# Side-chain swaps in a minibinder against an HPr domain-containing protein

The target was an HPr domain-containing protein from Coriobacteriales.

Target sequence: MVELTHTIKDTLGFHARSVMLVSNECARWKSDMVVAHGSREASADDPIALMGLEAHKGDTISVKISGPDEQDAADFVAHLLRRL

Starting binder sequence: SSNERLSREQMLSILRKLALYALELKEKLRKAEAGEEKYSEEEVEEARSNFISLMEKFEKFRKKHPSTWDEFIAWMNQ

Here is the predicted structure of the unmutated complex.
């Protein structure tokens, strides 16, 4: 299991375009990915749940990645998060 | 870990935001096909991929929450 943290820089936060980007790009991996904000968690392939995290600019999220390709997935996700 | 459940009103609010984004994507794709705006190949593919994926997620939501979906559709038709 690999865990990443990221502080959101996007002024719109975790908005519709961002959650669709995350869900589409993260669905391409065999690893399971869970995004957390505080006590709320969402599977990365569920854009409705991701928006329900209510993560805004300045909030810190974590991503837990577990599976057969978890290291490669984590390297990719680390790059993806820099766009948020 | 505990996971906070979304209320019906939270789900409706999110569906409305995603619906507006879907309309934005559809309009972008129409403009690109009509030659009314210049978009990179990447921008068009992102818009197309997002639209298809969003329709699939809407269908999954409809199957899980048919009553909430019906209320959302009623909102869309006002």
């Amino acid at each position: 299991m690999v865990e990443l943290t990221h502080t959101i820089k996007d002024t719109l936060g975790f908005h519709a375009r961002s959650v669709m980007l995350v869900s589409n790009e993260c669905a391409r991996w065999k690893s399971d990915m869970v995004v957390a904000h505080g006590s709320r968690e969402a599977s990365a392939d569920d854009p409705i749940a991701l928006m329900g995290l209510e993560a805004h600019k300045g909030d810190t999220i974590s991503v837990k990645i577990s599976g057969p390709d978890e290291q490669d997935a984590a390297d990719f996700v680390a790059h993806l998060l820099r766009r948020l | 870990s505990s996971n906070e459940r979304l209320s019906r009103e939270q789900m409706l609010s999110i569906l409305r935001k995603l619906a507006l984004y879907a309309l934005e994507l559809k309009e972008k794709l129409r403009k690109a096909e009509a030659g009314e705006e210049k978009y990179s190949e990447e921008e068009v593919e992102e818009a197309r991929s997002n639209f298809i994926s969003l329709m699939e997620k809407f269908e999954k939501f409809r199957k899980k929450h048919p009553s909430t979906w019906d209320e959302f559709i009623a909102w869309m038709n006002q």

The structures and binding effects described here, however plausible, were computed rather than measured.

## 1. Leu54→Val

Leu54, in the binder's second helix, rested against the target's Met20. With valine in its place, predicted affinity fell, and the starting design remained the running best. Val54 still reached Met20, but the shorter side chain probably covered it less well.

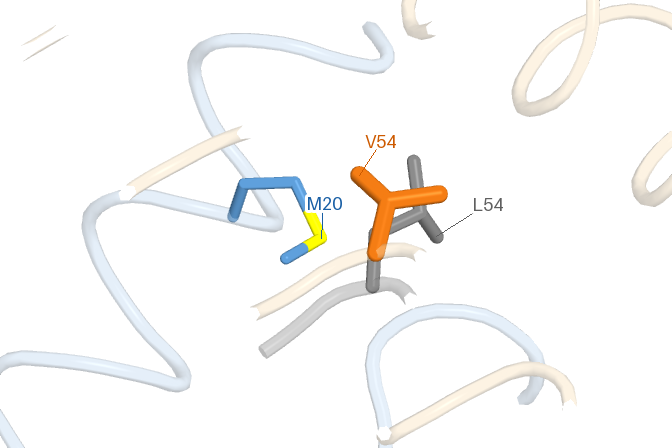
Leu54→Val beside target Met20, with the old side chain gray, the new one orange and target residues blue. Dashes in these pictures mark polar contacts in a single prediction; the text counts only contacts that most of the models share.

## 2. Tyr21→Phe

Tyr21, in the binder's first helix, lay against target Ala16, Arg17 and Met20. The phenylalanine variant was predicted to engage the target more strongly than the running best did, and was carried forward. Phe21 kept the same partners, although binder Glu46 lost its salt bridge to Arg17. This largely nonpolar patch may suit a ring with no hydroxyl to strip of water.

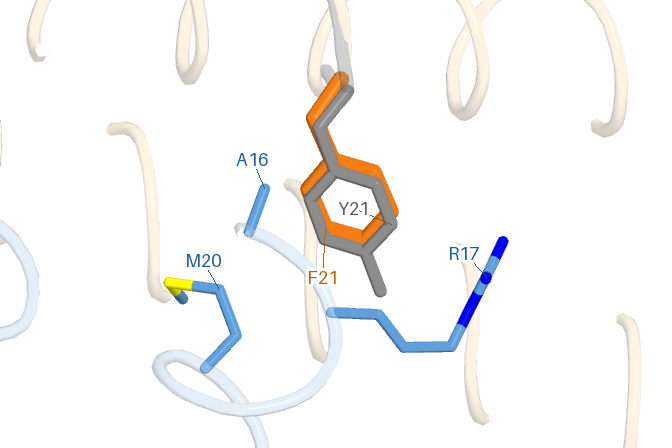
Tyr21→Phe with target Ala16, Arg17 and Met20.

## 3. Lys17→Trp

Lys17, in the binder's first helix, leaned on target Met51. The computed affinity conferred by tryptophan trailed far behind that of the running best. The variant could not be placed reliably on the target, perhaps because a rigid indole did not fit where a flexible chain had lain.

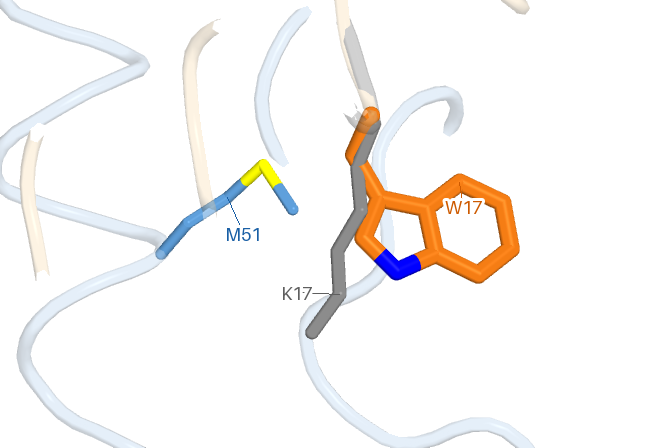
Lys17→Trp near target Met51, with the variant laid onto the earlier design's pose.

## 4. Ile14→Leu

Ile14, also in the binder's first helix, touched target Ile48 and Met51. The leucine variant showed greatly reduced binding in the prediction. Its contacts were too uncertain to interpret. Since the two residues are the same size, the position may need a side chain that branches next to the backbone, at the β-carbon.

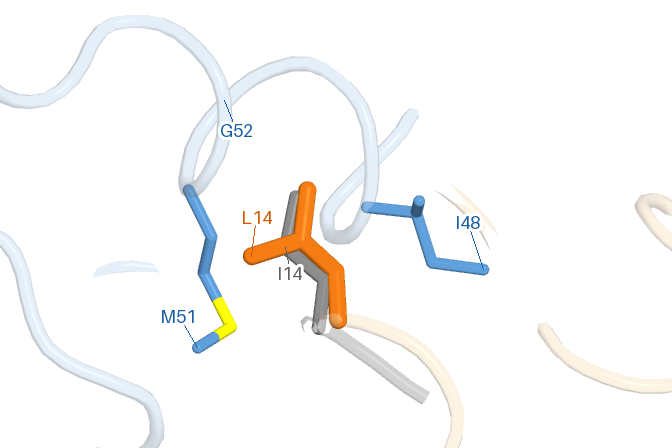
Ile14→Leu with target Ile48, Met51 and Gly52.

## 5. Leu18→Val

A helical turn along, binder Leu18 sat among target Ala16, Ile48 and Met51. Modelled binding strength for the valine variant seemed far lower than for the running best. No dependable arrangement of the complex emerged, but valine may have been too short to span this hydrophobic cluster.

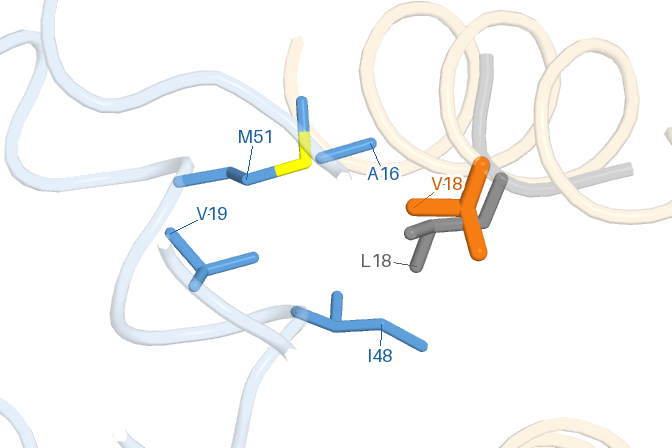
Leu18→Val with target Ala16, Val19, Ile48 and Met51.

## 6. Glu4→Val

Glu4, in the binder's N-terminal loop, formed a hydrogen bond with target Ser39 and a salt bridge with Arg40. When valine replaced it, predicted affinity rose, and the swap was kept.

Val4 lay against target Gly52 and made a backbone-to-backbone hydrogen bond with Glu41. Binder Ser2 and Asn3 gained hydrogen bonds to the target's backbone, while binder Leu6 left Gly52 and Leu18 left target Ile48. Valine favors extended conformations and may have helped the loop settle along the target's strand.

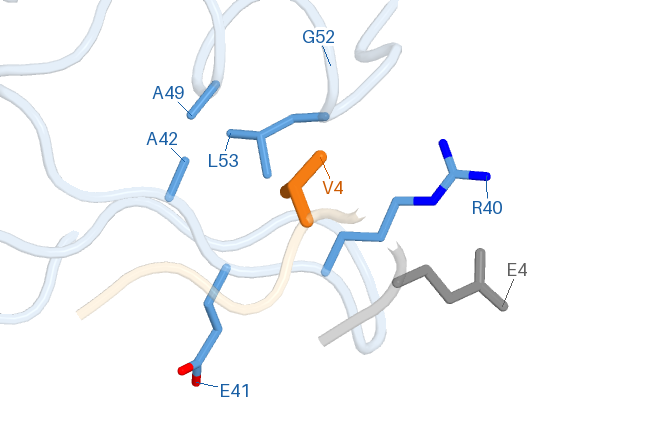
Glu4→Val near target Arg40, Glu41 and Gly52, with the old binder laid onto the new pose.

## 7. Asn50→Leu

Asn50, in the binder's second helix, was hydrogen-bonded to target Asn24. The leucine variant was predicted to engage the target far more strongly, and became the running best.

Leu50 nestled against target Met20, Leu21 and Asn24. Binder Glu46 gained contact with Leu21 and a salt bridge to target Arg83, and binder Leu18 reached Met20, although Ser2 and Val4 in the loop lost their recent hydrogen bonds. Covering the nonpolar face of this target helix was probably worth more than a hydrogen bond that water could also supply.

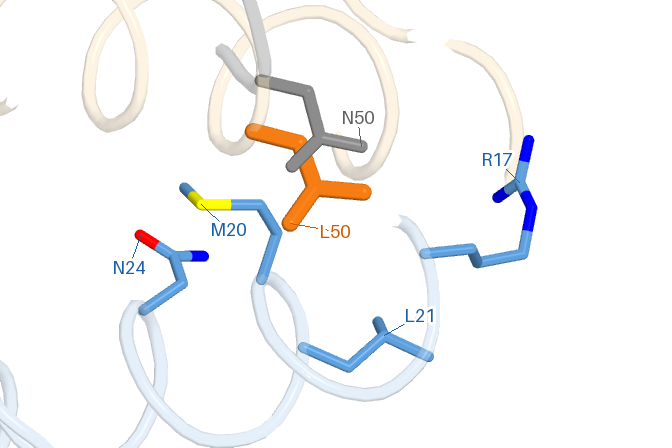
Asn50→Leu with target Arg17, Met20, Leu21 and Asn24.

## 8. Asn3→Lys

Asn3, in the binder's loop, touched target Arg40 and hydrogen-bonded to the backbone of Ser39 and Glu41. The swap to lysine made little difference to predicted complex formation and was not kept. Lys3 only grazed Glu41, but binder Ser2 took up backbone bonds with Ser39 and Glu41, which may have compensated.

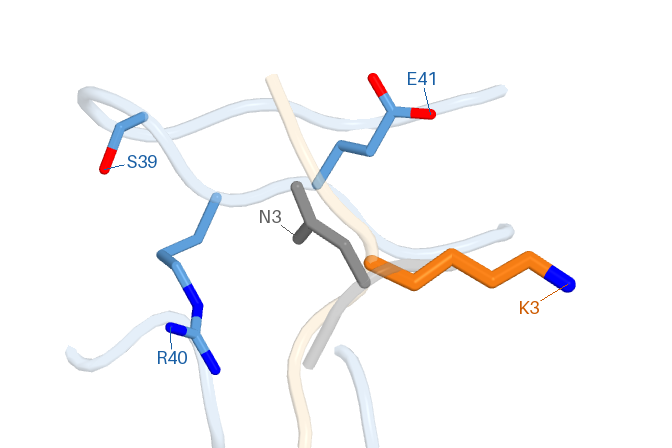
Asn3→Lys with target Ser39, Arg40 and Glu41.

## 9. Lys57→His

Lys57, in the binder's second helix, lay over target Pro47 and hydrogen-bonded to the backbone of Asp45. The histidine variant showed essentially unchanged computed binding, so lysine stayed. His57 retained only the Pro47 contact, suggesting that the hydrogen bond contributed little.

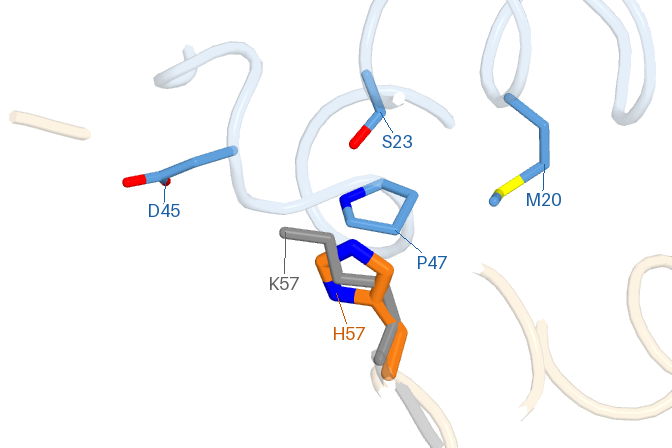
Lys57→His near target Asp45 and Pro47.

## 10. Ser2→Asn

Ser2, near the binder's N-terminus, brushed target Glu41, Ala42, Ser43 and Ala49. Predicted binding strength for the asparagine variant seemed level with the running best, which was retained. Asn2 settled against Ala42 and binder Ser1 against target Val34, but contacts from a presumably mobile chain end may count for little.

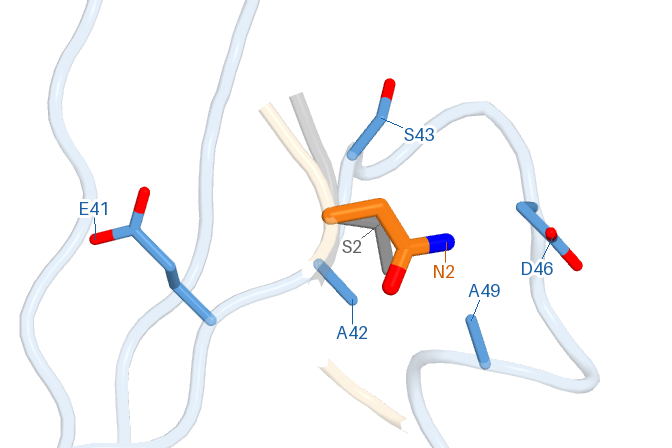
Ser2→Asn near target Glu41, Ala42, Ser43 and Ala49.

## 11. Ser49→Tyr

Ser49, in the binder's second helix, shared a hydrogen bond with target Asn24. When tyrosine was introduced, predicted affinity dropped. Tyr49 pressed against Asn24 without that bond, and a bulky ring was probably a poorer partner for the amide than the small, polar serine.

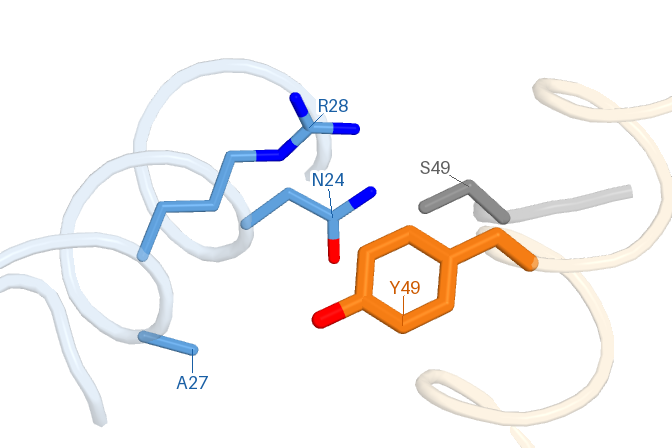
Ser49→Tyr with target Asn24, Ala27 and Arg28.

## 12. Ile14→Thr

Binder Ile14 still bridged target Ile48 and Met51. The threonine variant was expected to engage the target about as strongly as the running best did, and was not adopted. Thr14 kept both partners. Threonine is β-branched, like isoleucine and unlike leucine, which suggested that shape mattered more here than hydrophobicity.

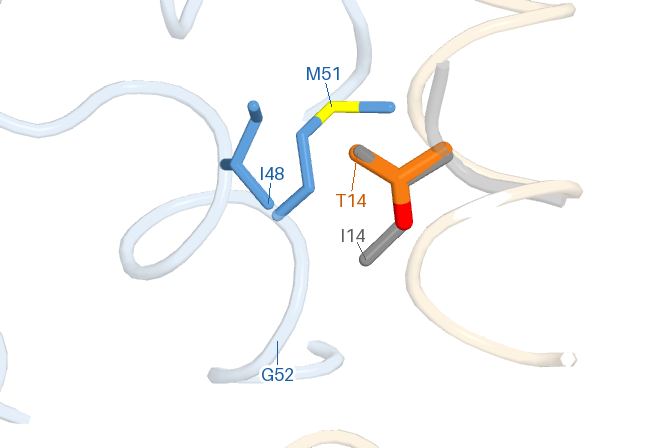
Ile14→Thr with target Ile48, Met51 and Gly52.

## 13. Leu6→His

Leu6, in the binder's loop, now rested on target Ile48. The modelled affinity conferred by histidine trailed that of the running best. His6 hydrogen-bonded to the backbone of Ile48 instead, apparently too little return for giving up a nonpolar contact.

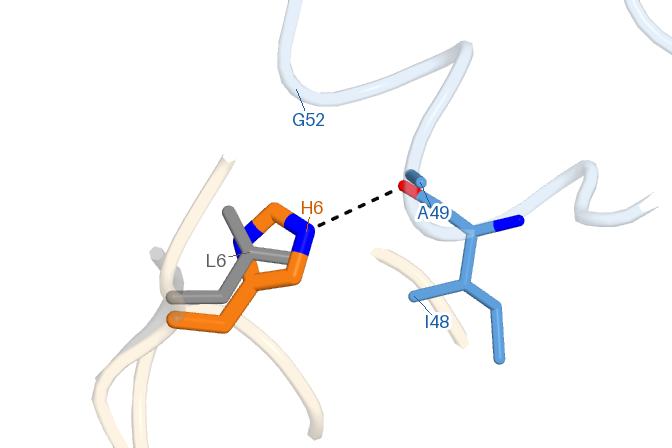
Leu6→His with target Ile48, Ala49 and Gly52.

## 14. Leu15→Met

Leu15, in the binder's first helix, only just reached target Ile48. The methionine variant showed much the same predicted binding and was set aside. Met15 met Ile48 more fully, though the cost of ordering its flexible chain may have offset any benefit.

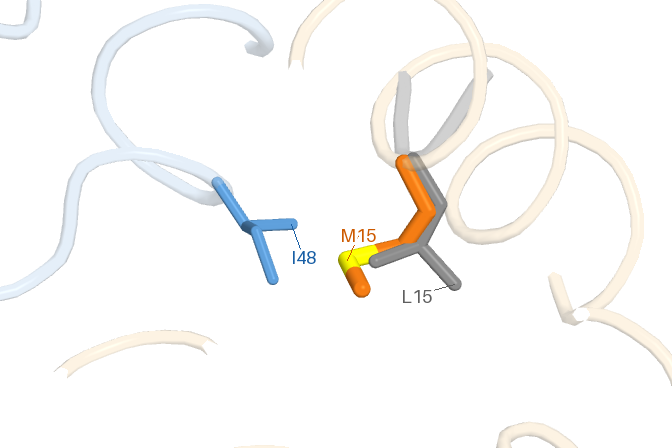
Leu15→Met beside target Ile48.

## 15. Leu15→Lys

The same binder leucine, at the fringe of target Ile48, was next swapped for lysine. Computed binding strength seemed far lower than for the running best. Lys15 also merely skimmed Ile48, so the contacts did not explain the loss. A charge may have been costly beside this hydrophobic patch, or may have disturbed the binder's own packing.

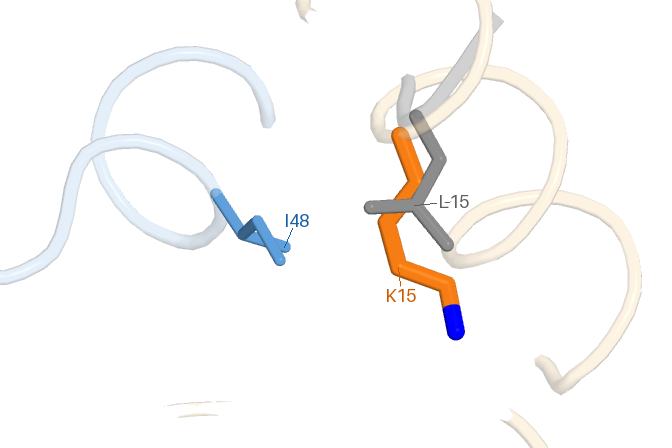
Leu15→Lys beside target Ile48.

## 16. Leu54→Ile

Binder Leu54 remained in contact with target Met20. With isoleucine there, predicted affinity held, and the running best stood. Ile54 also lay against Met20. Given the earlier loss with valine, side-chain volume seemed to matter more than branching.

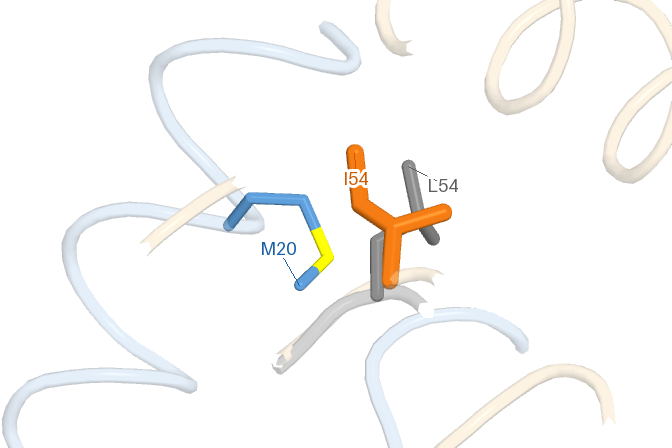
Leu54→Ile beside target Met20.

## 17. Lys17→Glu

This swap reversed the charge of binder Lys17, which lay along target Met51. The variant was predicted to engage the target about as strongly as the running best did, and lysine was retained. Glu17 preserved the contact, suggesting that Met51 needed only a slim, flexible neighbor, whatever its charge.

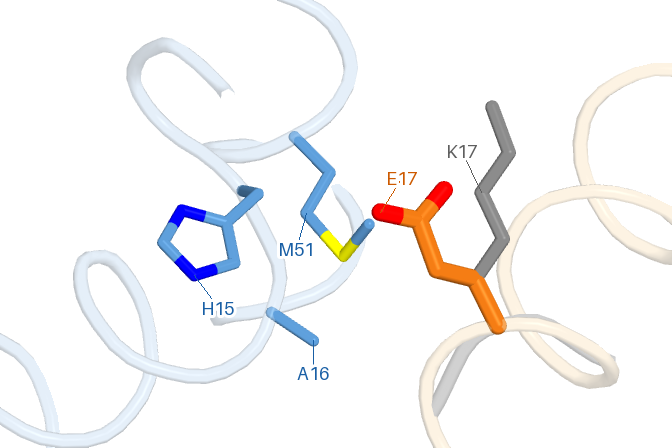
Lys17→Glu with target His15, Ala16 and Met51.

## 18. Leu15→Ile

Binder Leu15, with its glancing contact to target Ile48, was replaced by isoleucine. The swap had no clear consequence for modelled complex formation and was not carried forward. Ile15 sat more firmly against Ile48, as methionine had, so nonpolar character appeared to be sufficient here.

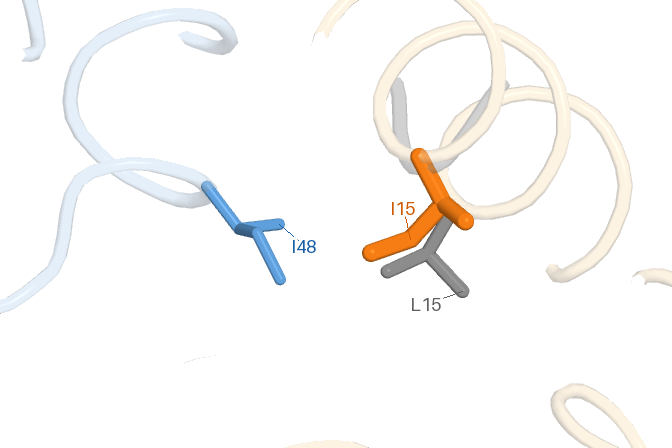
Leu15→Ile beside target Ile48.

## 19. Asn3→Trp

Binder Asn3 still touched target Arg40 and bonded to the backbone of Ser39 and Glu41. The tryptophan variant showed practically unchanged predicted binding and was not kept. Trp3 spread over target Val34, Glu41 and Ala42, while binder Ser2 and Val4 gained backbone bonds to the target. As with lysine, the loop seemed able to rearrange around the swap.

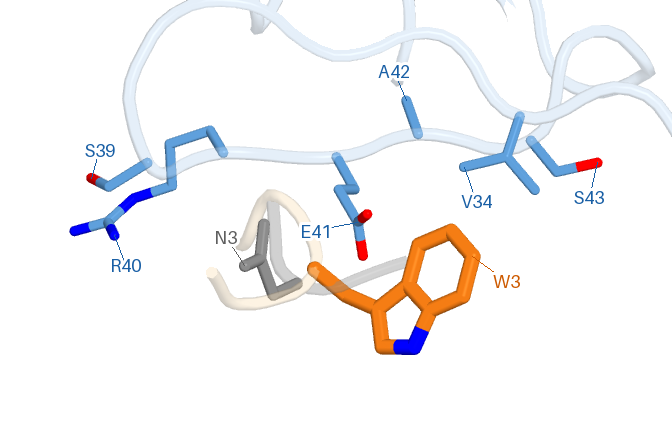
Asn3→Trp near target Val34, Ser39, Arg40, Glu41 and Ala42.

## The resulting design and the target's preferences

The best design overall came from trial 7 and combined Glu4→Val, Tyr21→Phe and Asn50→Leu. It was predicted to bind far better than the start, with a confidently modelled interface.

Final binder sequence: SSNVRLSREQMLSILRKLALFALELKEKLRKAEAGEEKYSEEEVEEARSLFISLMEKFEKFRKKHPSTWDEFIAWMNQ

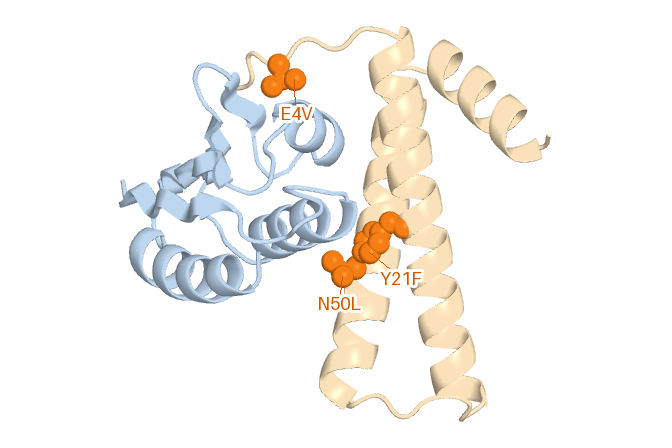
The final complex, with the target pale blue, the binder pale orange and the side chains that differ from the start as orange spheres.

The predictions favored a binder that covered the target's nonpolar surface around Ala16, Met20, Leu21, Ile48 and Met51. On the binder's first helix, that meant a β-branched residue at 14, leucine at 18 and phenylalanine at 21. On the second, it meant leucine at 50, leucine or isoleucine at 54, and serine at 49 facing target Asn24. Binder Phe61 also touched Ile48 but was never varied. In the loop, valine at 4 and leucine at 6 were preferred.

Binder positions 2, 3 and 57 tolerated the swaps tried, 17 accepted either charge, and 15 accepted other nonpolar chains. The predictions weighed most heavily against leucine at 14, lysine at 15, tryptophan at 17 and valine at 18, and also disfavored histidine at 6, tyrosine at 49 and valine at 54.